Interviewer: The target is a PAS domain-containing protein from Priestia filamentosa: MLHKGEEIISVNARFLKMLQFEHEKEIVGRNITEFIDKSQRQHIKNRIDQFMKLEDEGSFFIDEVKVKTNQNHQLSVQATSIVIIINGENYIQTITQDVTENHRAKETLQ

The starting minibinder is: MLEFDSDEEEARYYVDQYNEAFREQGINLELDEAAFLANLGTGGLFEAYLDGEPVEVRLPRRPPRR

Predicted starting complex, target first:
Amino acid sequence: MLHKGEEIISVNARFLKMLQFEHEKEIVGRNITEFIDKSQRQHIKNRIDQFMKLEDEGSFFIDEVKVKTNQNHQLSVQATSIVIIINGENYIQTITQDVTENHRAKETLQ
Amino acid sequence: MLEFDSDEEEARYYVDQYNEAFREQGINLELDEAAFLANLGTGGLFEAYLDGEPVEVRLPRRPPRR
């Protein structure tokens, strides 16, 4: 997923399928936090702001970003991001992995 | 959290993931594995080409925590 700040610019077919959308026009132009659980929205907003300012503290995975699909299913997503600088403008490319099964397995072991 | 046996394995994995995503998004941009590896964990900038035009890519800096 390519985004500028919180605004979604481009997505791939895997991202669409994961969120249960049929066409990218249903997602492009929307705010990323619309899909994020309310408890995590501010944390994610702060993270995006750090990437946009090039003030990130390193590469890390968020083991659980709770997202809701178009069918109102909850997933746990791990994400990693890089910044692409085009003519002095900062863009973020984020890759996501659905880790719902792995996260559930960890919780069960406790 | 993914675990890797080496920095080379980590760089290859992420470069493959990012390049696959760009391709599927219709973005004509490809990351170079050697450049990615050289900047892994340092927050470095390296050059890539978007539609043949130079752009810069910045990797996240590793946390300095112990």
């Amino acid at each position: 997923m390519l985004h500028k700040g919180e605004e979604i610019i481009s997505v791939n077919a895997r991202f669409l399928k994961m969120l249960q959308f049929e066409h990218e026009k249903e997602i492009v132009g929307r705010n990323i936090t619309e899909f994020i659980d309310k408890s995590q929205r501010q944390h994610i907003k702060n993270r995006i702001d750090q990437f946009m300012k090039l003030e990130d503290e390193g590469s890390f995975f968020i083991d659980e970003v709770k997202v809701k699909t178009n069918q109102n299913h909850q997933l746990s997503v791990q994400a990693t991001s890089i910044v692409i600088i085009i003519n002095g403008e900062n863009y973020i490319q984020t890759i996501t992995q659905d880790v719902t099964e792995n996260h559930r397995a960890k919780e069960t072991l406790q | 959290m993914l675990e890797f046996d080496s920095d080379e394995e980590e760089a290859r994995y992420y470069v493959d993931q990012y390049n696959e995503a760009f391709r599927e998004q219709g973005i004509n941009l490809e990351l170079d594995e050697a450049a990615f590896l050289a900047n892994l964990g340092t927050g470095g900038l390296f050059e890539a080409y978007l539609d043949g035009e130079p752009v810069e890519v910045r990797l996240p800096r590793r946390p300095p925590r112990r």

Designer: Every structure and mutation effect here is a computed prediction, not a measurement.

Interviewer: Quick sanity check on L2V, E24D, Q25I and R61K: gain, loss, or wash?

Designer: A predicted loss. On the binder's first helix, Gln25 hydrogen-bonds to the target's Gln93 and Met1 backbone, whereas isoleucine can only pack. Lys61, in the binder's tail, also gives up a backbone bond to the target's Ser59. Either could contribute.

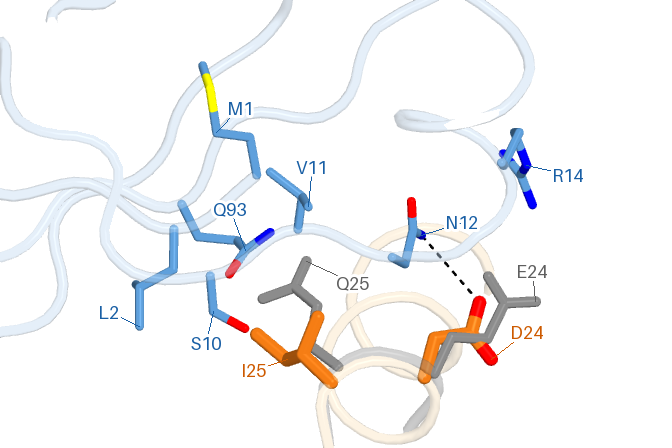
Q25I and E24D near the target's Asn12 and Gln93, with old side chains gray, new ones orange and target residues blue. Here and below, any dashes link polar atoms that lie close in one sampled model; the text counts only contacts that most of the models share.

Interviewer: Tell me whether M1Q, Q17Y, Y18W and P60K gain or lose affinity.

Designer: They lose a lot of predicted affinity, and no reliable pose emerges. Binder Tyr18, on the first helix, had nestled against the target's Ile82, Gln93 and Ile95. Tryptophan may be too bulky there, though it isn't tested alone.

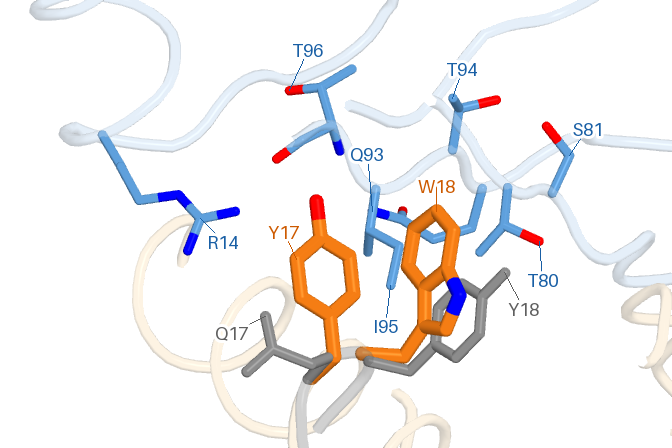
Y18W and Q17Y, overlaid on the baseline pose, near the target's Thr80 and Ile95.

Interviewer: How do L2Q, Q17I, L29W and R58V alter the interaction?

Designer: The predicted interaction is greatly diminished. Binder Val58 keeps arginine's backbone pairing with the target's Val83, and Trp29 still meets the target's Ile84. Binder Gln25 and Arg61 lose hydrogen bonds, but the mutated sites themselves explain little.

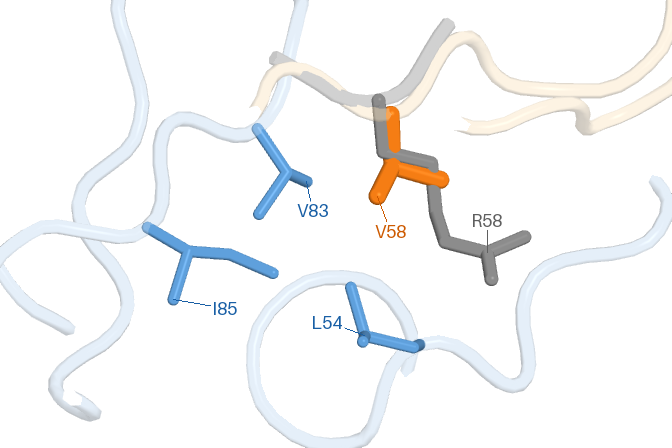
R58V beside the target's Leu54 and Val83.

Interviewer: What are L50R, E56S, R61K and R62K likely to do to binding?

Designer: Diminish it sharply, the predictions say. Leu50, on the binder's first strand, covers the target's Ile86, a greasy surface that charged arginine only grazes. The tail's backbone bond to the target's Ser59 goes too.

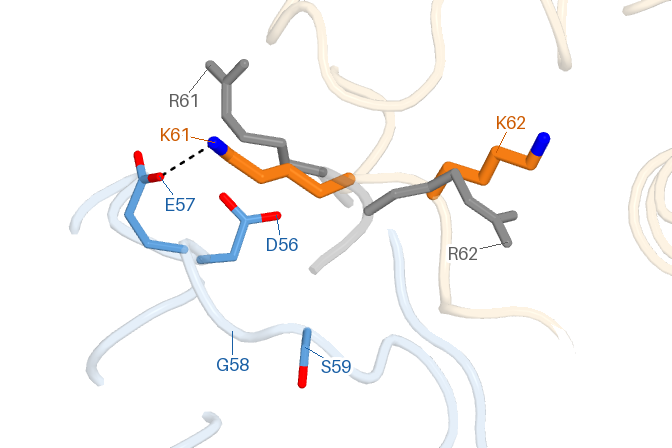
R61K and R62K beside the target's Asp56 to Ser59.

Interviewer: Should A21N, F22Y, V55W and E56L go into affinity maturation?

Designer: No; they seem to undermine predicted binding badly, leaving the pose uncertain. Binder Phe22 and Val55 had rested on the target's Ile84 and Ile86 respectively. An added hydroxyl or a large ring might fit those hydrophobic spots poorly.

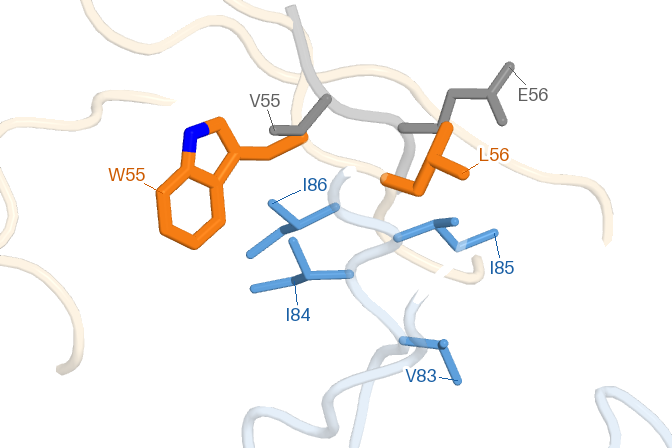
V55W and E56L, overlaid on the baseline pose, along the target's Val83 to Ile86.

Interviewer: Would the binder bind better or worse after L2I, E56A, V57A and R58Y?

Designer: Far worse, by prediction, with no dependable placement. Binder residues 56 to 58 form a strand paired with the target's. Alanine favors strands less than valine and would cover less of the target's Ile82, so V57A is one suspect.

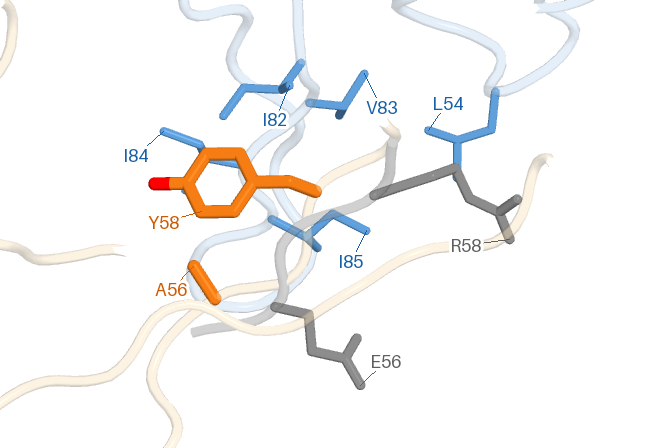
R58Y and E56A, overlaid on the baseline pose, near the target's Val83 and Ile85.

Interviewer: Q17E, A21S, E56Q and R58Y: gain, loss, or wash?

Designer: A predicted gain, and all four enter the baseline. On the binder's helix, Glu17 forms a salt bridge with the target's Arg14, while Ser21 hydrogen-bonds to the target's Asn12 and Gln93, which alanine only brushed. Binder Gln56 and Tyr58 preserve the strand pairing, and the ring adds packing on the target's Val83. The credit can't be divided, but R58Y evidently can be tolerated.

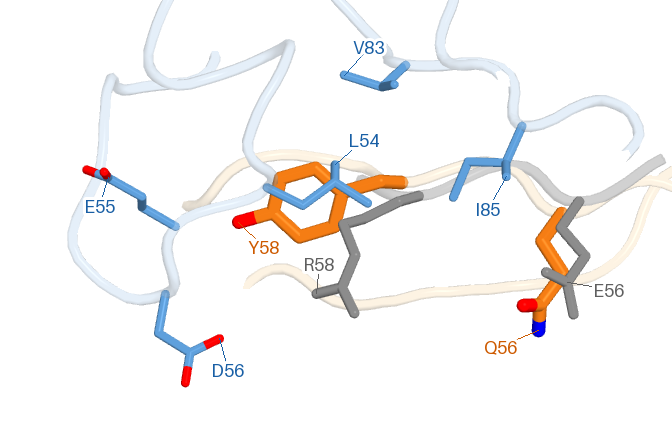
R58Y and E56Q beside the target's Leu54, Val83 and Ile85.

Interviewer: Does the variant with E17Q, E20R, V55I and Y58W gain or lose affinity?

Designer: It loses heavily in the prediction. The binder's Glu17 and Glu20 salt bridges to the target's Arg14 vanish, and Arg20 brings a like charge close. Binder Trp58 spreads over the target's Leu54 to Gly58, possibly displacing binder Arg61, which loses contacts with that loop.

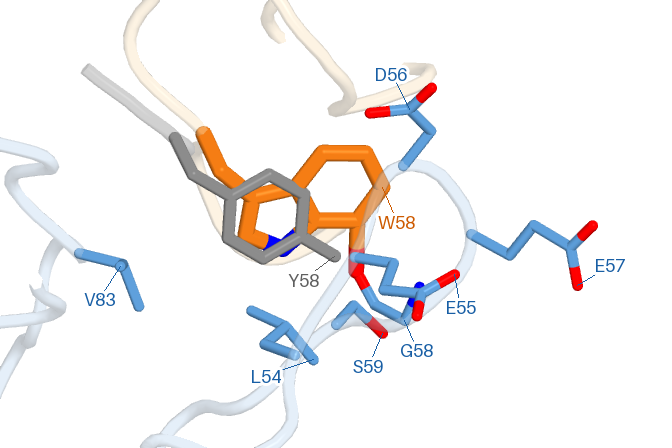
Y58W beside the target's Leu54 to Ser59.

Interviewer: State how S21V, E24K, Y58W and R61L alter the interaction.

Designer: It is severely diminished in the model, which settles on no clear pose. Valine cannot make binder Ser21's hydrogen bonds, and leucine lacks the polar end with which binder Arg61 can hold the backbone of the target's Glu57 and Gly58.

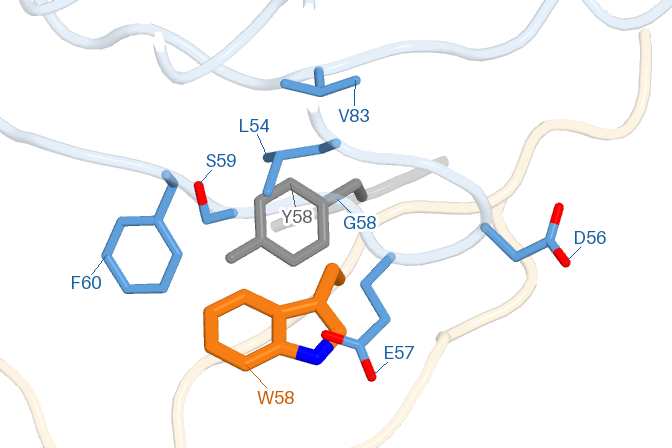
Y58W near the target's Leu54, Asp56 and Val83.

Interviewer: What are Y14F, Y18F, Q56E and P63R likely to do?

Designer: Likely diminish binding, as modelled. Both helix rings still pack, but without hydroxyls, binder position 14 loses its bond to the target's Gln78, and position 18 its bonds to the target's Thr80 and Ser81. Binder Arg63 trades packing on the target's Phe60 for a salt bridge with its Asp63, apparently without compensating.

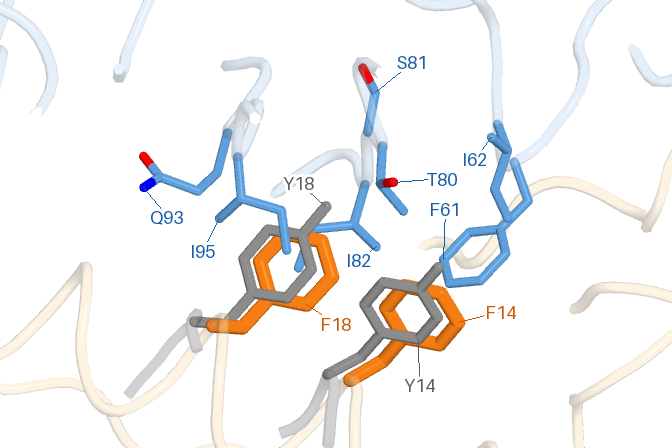
Y18F and Y14F near the target's Phe61, Thr80 and Ile95.

Interviewer: Should Y13K, E17R, E24R and L50V go forward?

Designer: No; predicted binding suffers greatly, and the pose is unresolved. The binder's helix gains positive charges near the target's Arg14, which could repel it. It also gives up Tyr13, which hydrogen-bonded to the target's Gln97.

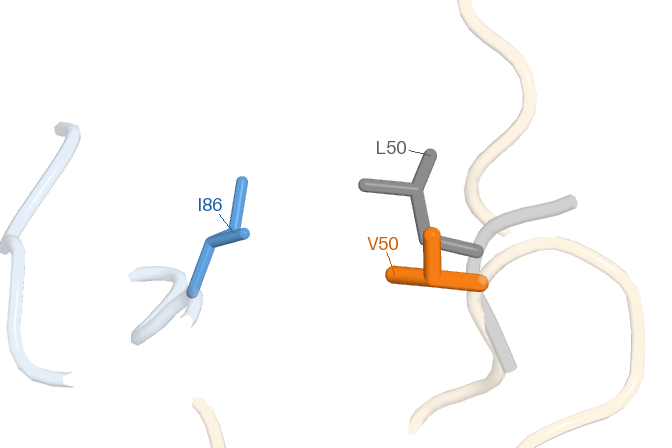
L50V, overlaid on the baseline pose, beside the target's Ile86.

Interviewer: Better or worse after E17V, Q56M, P60A and P63T?

Designer: Worse, according to the prediction. Binder Val17 swaps the salt bridge for packing on the target's Ile95. In the tail, Pro60 had touched the target's Phe51, Phe60, Phe61 and Ser81; alanine keeps only Phe60. Proline's rigid ring probably suits this aromatic patch.

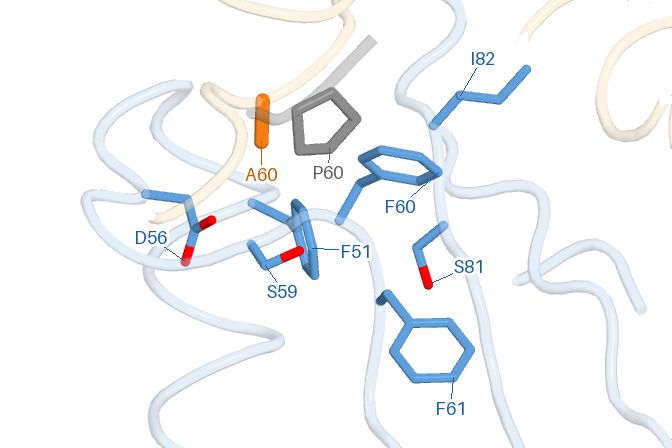
P60A near the target's Phe51, Phe60 and Phe61.

Interviewer: Quick check on E24Q, L29I, L31M and L59M: gain, loss, or wash?

Designer: A computed loss. Binder Gln24 and the loop's Ile29 now only skim the target's Asn12 and Ile84 respectively, and binder Met59 shifts from the target's Phe61 to Phe60. Shape may matter even in conservative swaps.

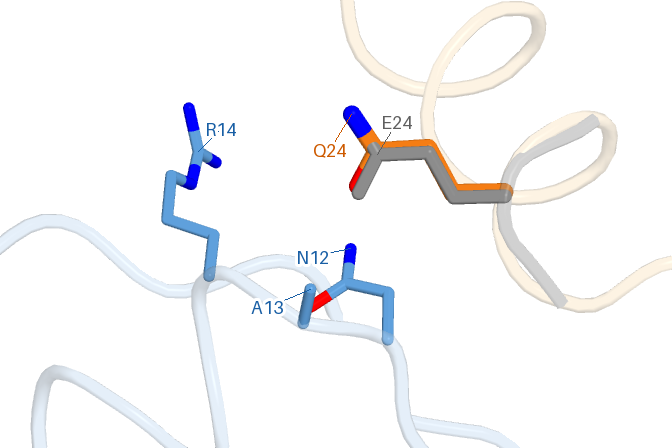
E24Q beside the target's Asn12, Ala13 and Arg14.

Interviewer: Do Y18F, E20K, N39L and G41N gain or lose affinity?

Designer: They gain predicted affinity and join the baseline. Binder Phe18 sheds tyrosine's hydrogen bonds but packs across the target's Thr80, Ser81, Ile82, Gln93 and Ile95, while binder Tyr14 keeps its bond to the target's Gln78. Binder Lys20 replaces a salt bridge with a like charge near the target's Arg14, and binder Leu39 and Asn41 make no lasting contact. So the contacts don't fully explain the gain, and Y18F was also in a losing set.

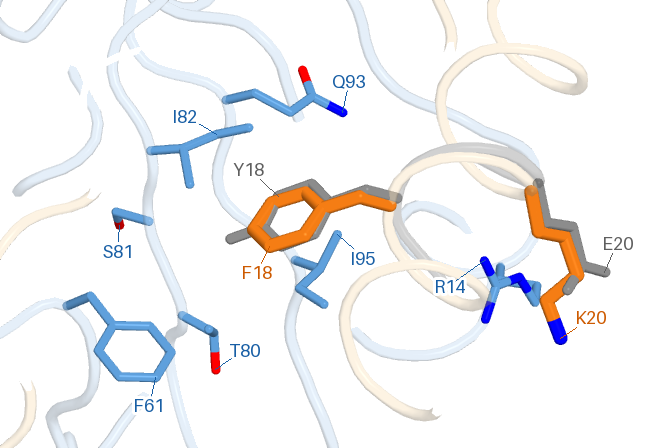
Y18F and E20K near the target's Arg14, Ile82 and Ile95.

Interviewer: How do L2R, F18L, E24L and P63T alter the interaction?

Designer: They greatly diminish it in the model. Binder Leu18 reaches only the target's Ile82 and Ile95, suggesting the ring fills this site better. Binder Leu24 cannot keep glutamate's bonds to the target's Asn12 and Arg14, and both binder ends loosen.

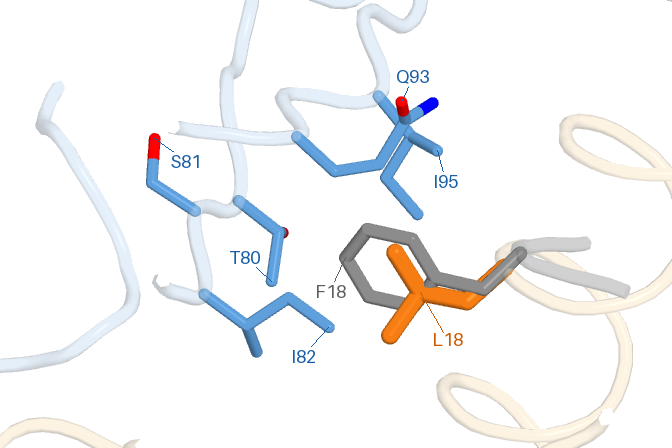
F18L near the target's Thr80, Ile82 and Ile95.

Interviewer: What are L2Y, E24D, L59V and R61N likely to do?

Designer: Diminish predicted binding considerably. Three side chains get shorter and seem to lose reach. Binder Asp24 drops its bonds to the target's Asn12 and Arg14, Val59 leaves the target's Phe61, and Asn61 no longer grips the target's loop backbone.

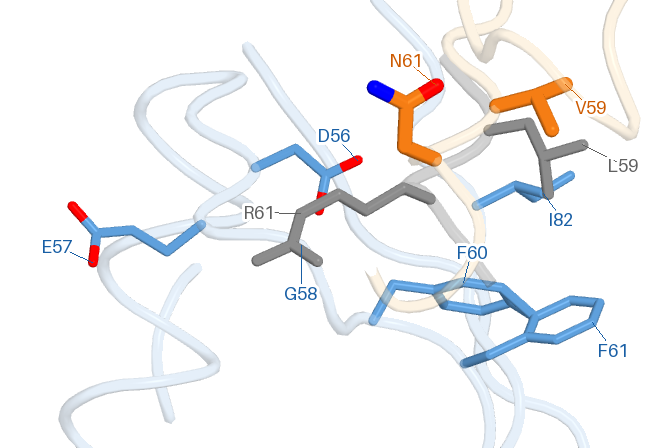
R61N and L59V near the target's Glu57, Gly58 and Phe61.

Interviewer: Should E24H, F36Y, L59F and P60A go into affinity maturation?

Designer: No; they are predicted to undermine binding severely. Binder His24 loses glutamate's polar bonds, and Phe59 and Ala60 both leave the target's Phe61. Binder Tyr36 and Phe59 pack on the target's Phe60 instead, apparently an inadequate exchange.

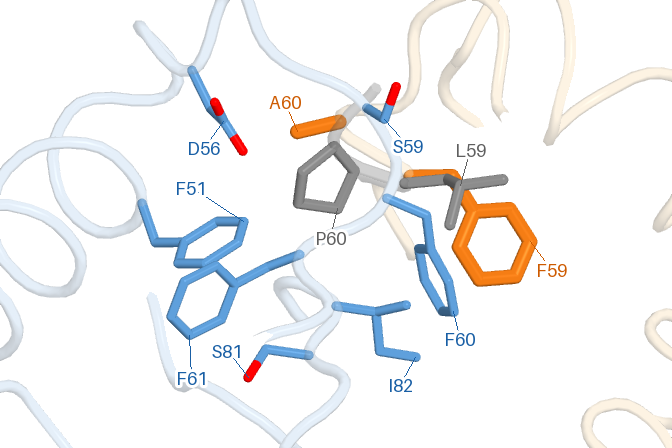
P60A and L59F near the target's Phe51, Phe60 and Phe61.

Interviewer: Better or worse after F22Y, Q25N, L59I and R61F?

Designer: Much worse, as predicted. Binder Tyr22 leaves the target's Ile84, the shorter Asn25 loses the bonds to the target's Ser10 and Gln93, and binder Phe61 makes none of arginine's hydrogen bonds.

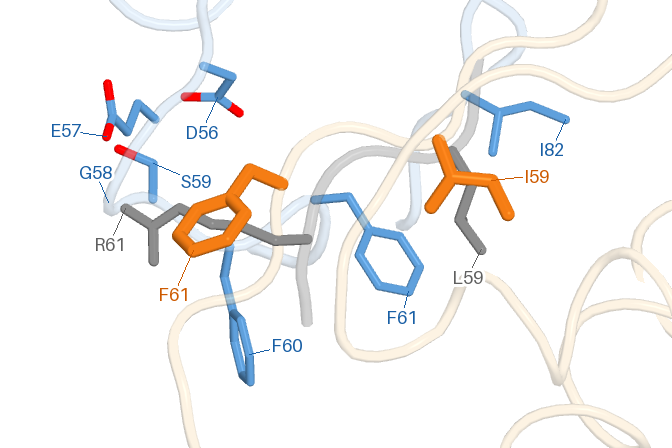
R61F and L59I near the target's Glu57 to Phe61.

Interviewer: Which design comes out best overall?

Designer: The baseline carrying Q17E, Y18F, E20K, A21S, N39L, G41N, E56Q and R58Y. It is predicted to bind far better than the start, with a confidently modelled interface: MLEFDSDEEEARYYVDEFNKSFREQGINLELDEAAFLALLNTGGLFEAYLDGEPVQVYLPRRPPRR

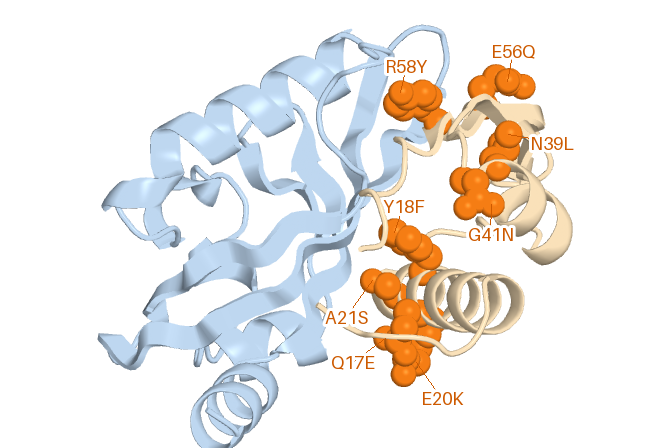
The final complex, with the target pale blue, the binder pale orange and side chains changed from the start as orange spheres.

Interviewer: What does this target want from a binder?

Designer: Since mutations came in groups, each preference is an inference. On the binder's helix, the predictions favor Tyr14 bonding to the target's Gln78, and aromatic rings at 18 and 22 over the target's Ile82, Ile95 and Ile84. Beside them, they favor Glu17, Ser21, Glu24 and Gln25, polar partners for the target's Arg14, Asn12 and Gln93.

They also favor a binder strand at 56 to 58 paired with the target's Val83 to Ile85, with Leu50 covering the target's Ile86. Binder Leu59, Pro60 and Pro63 suit the target's phenylalanines, and Arg61 holds the adjoining loop backbone.

They disfavor tryptophan at binder positions 18 and 58, shorter or nonpolar residues at 24, 25 and 61, and losing the tail prolines. Positive charge near the target's Arg14 looks risky at binder positions 17 and 24, although lysine at 20 is tolerated.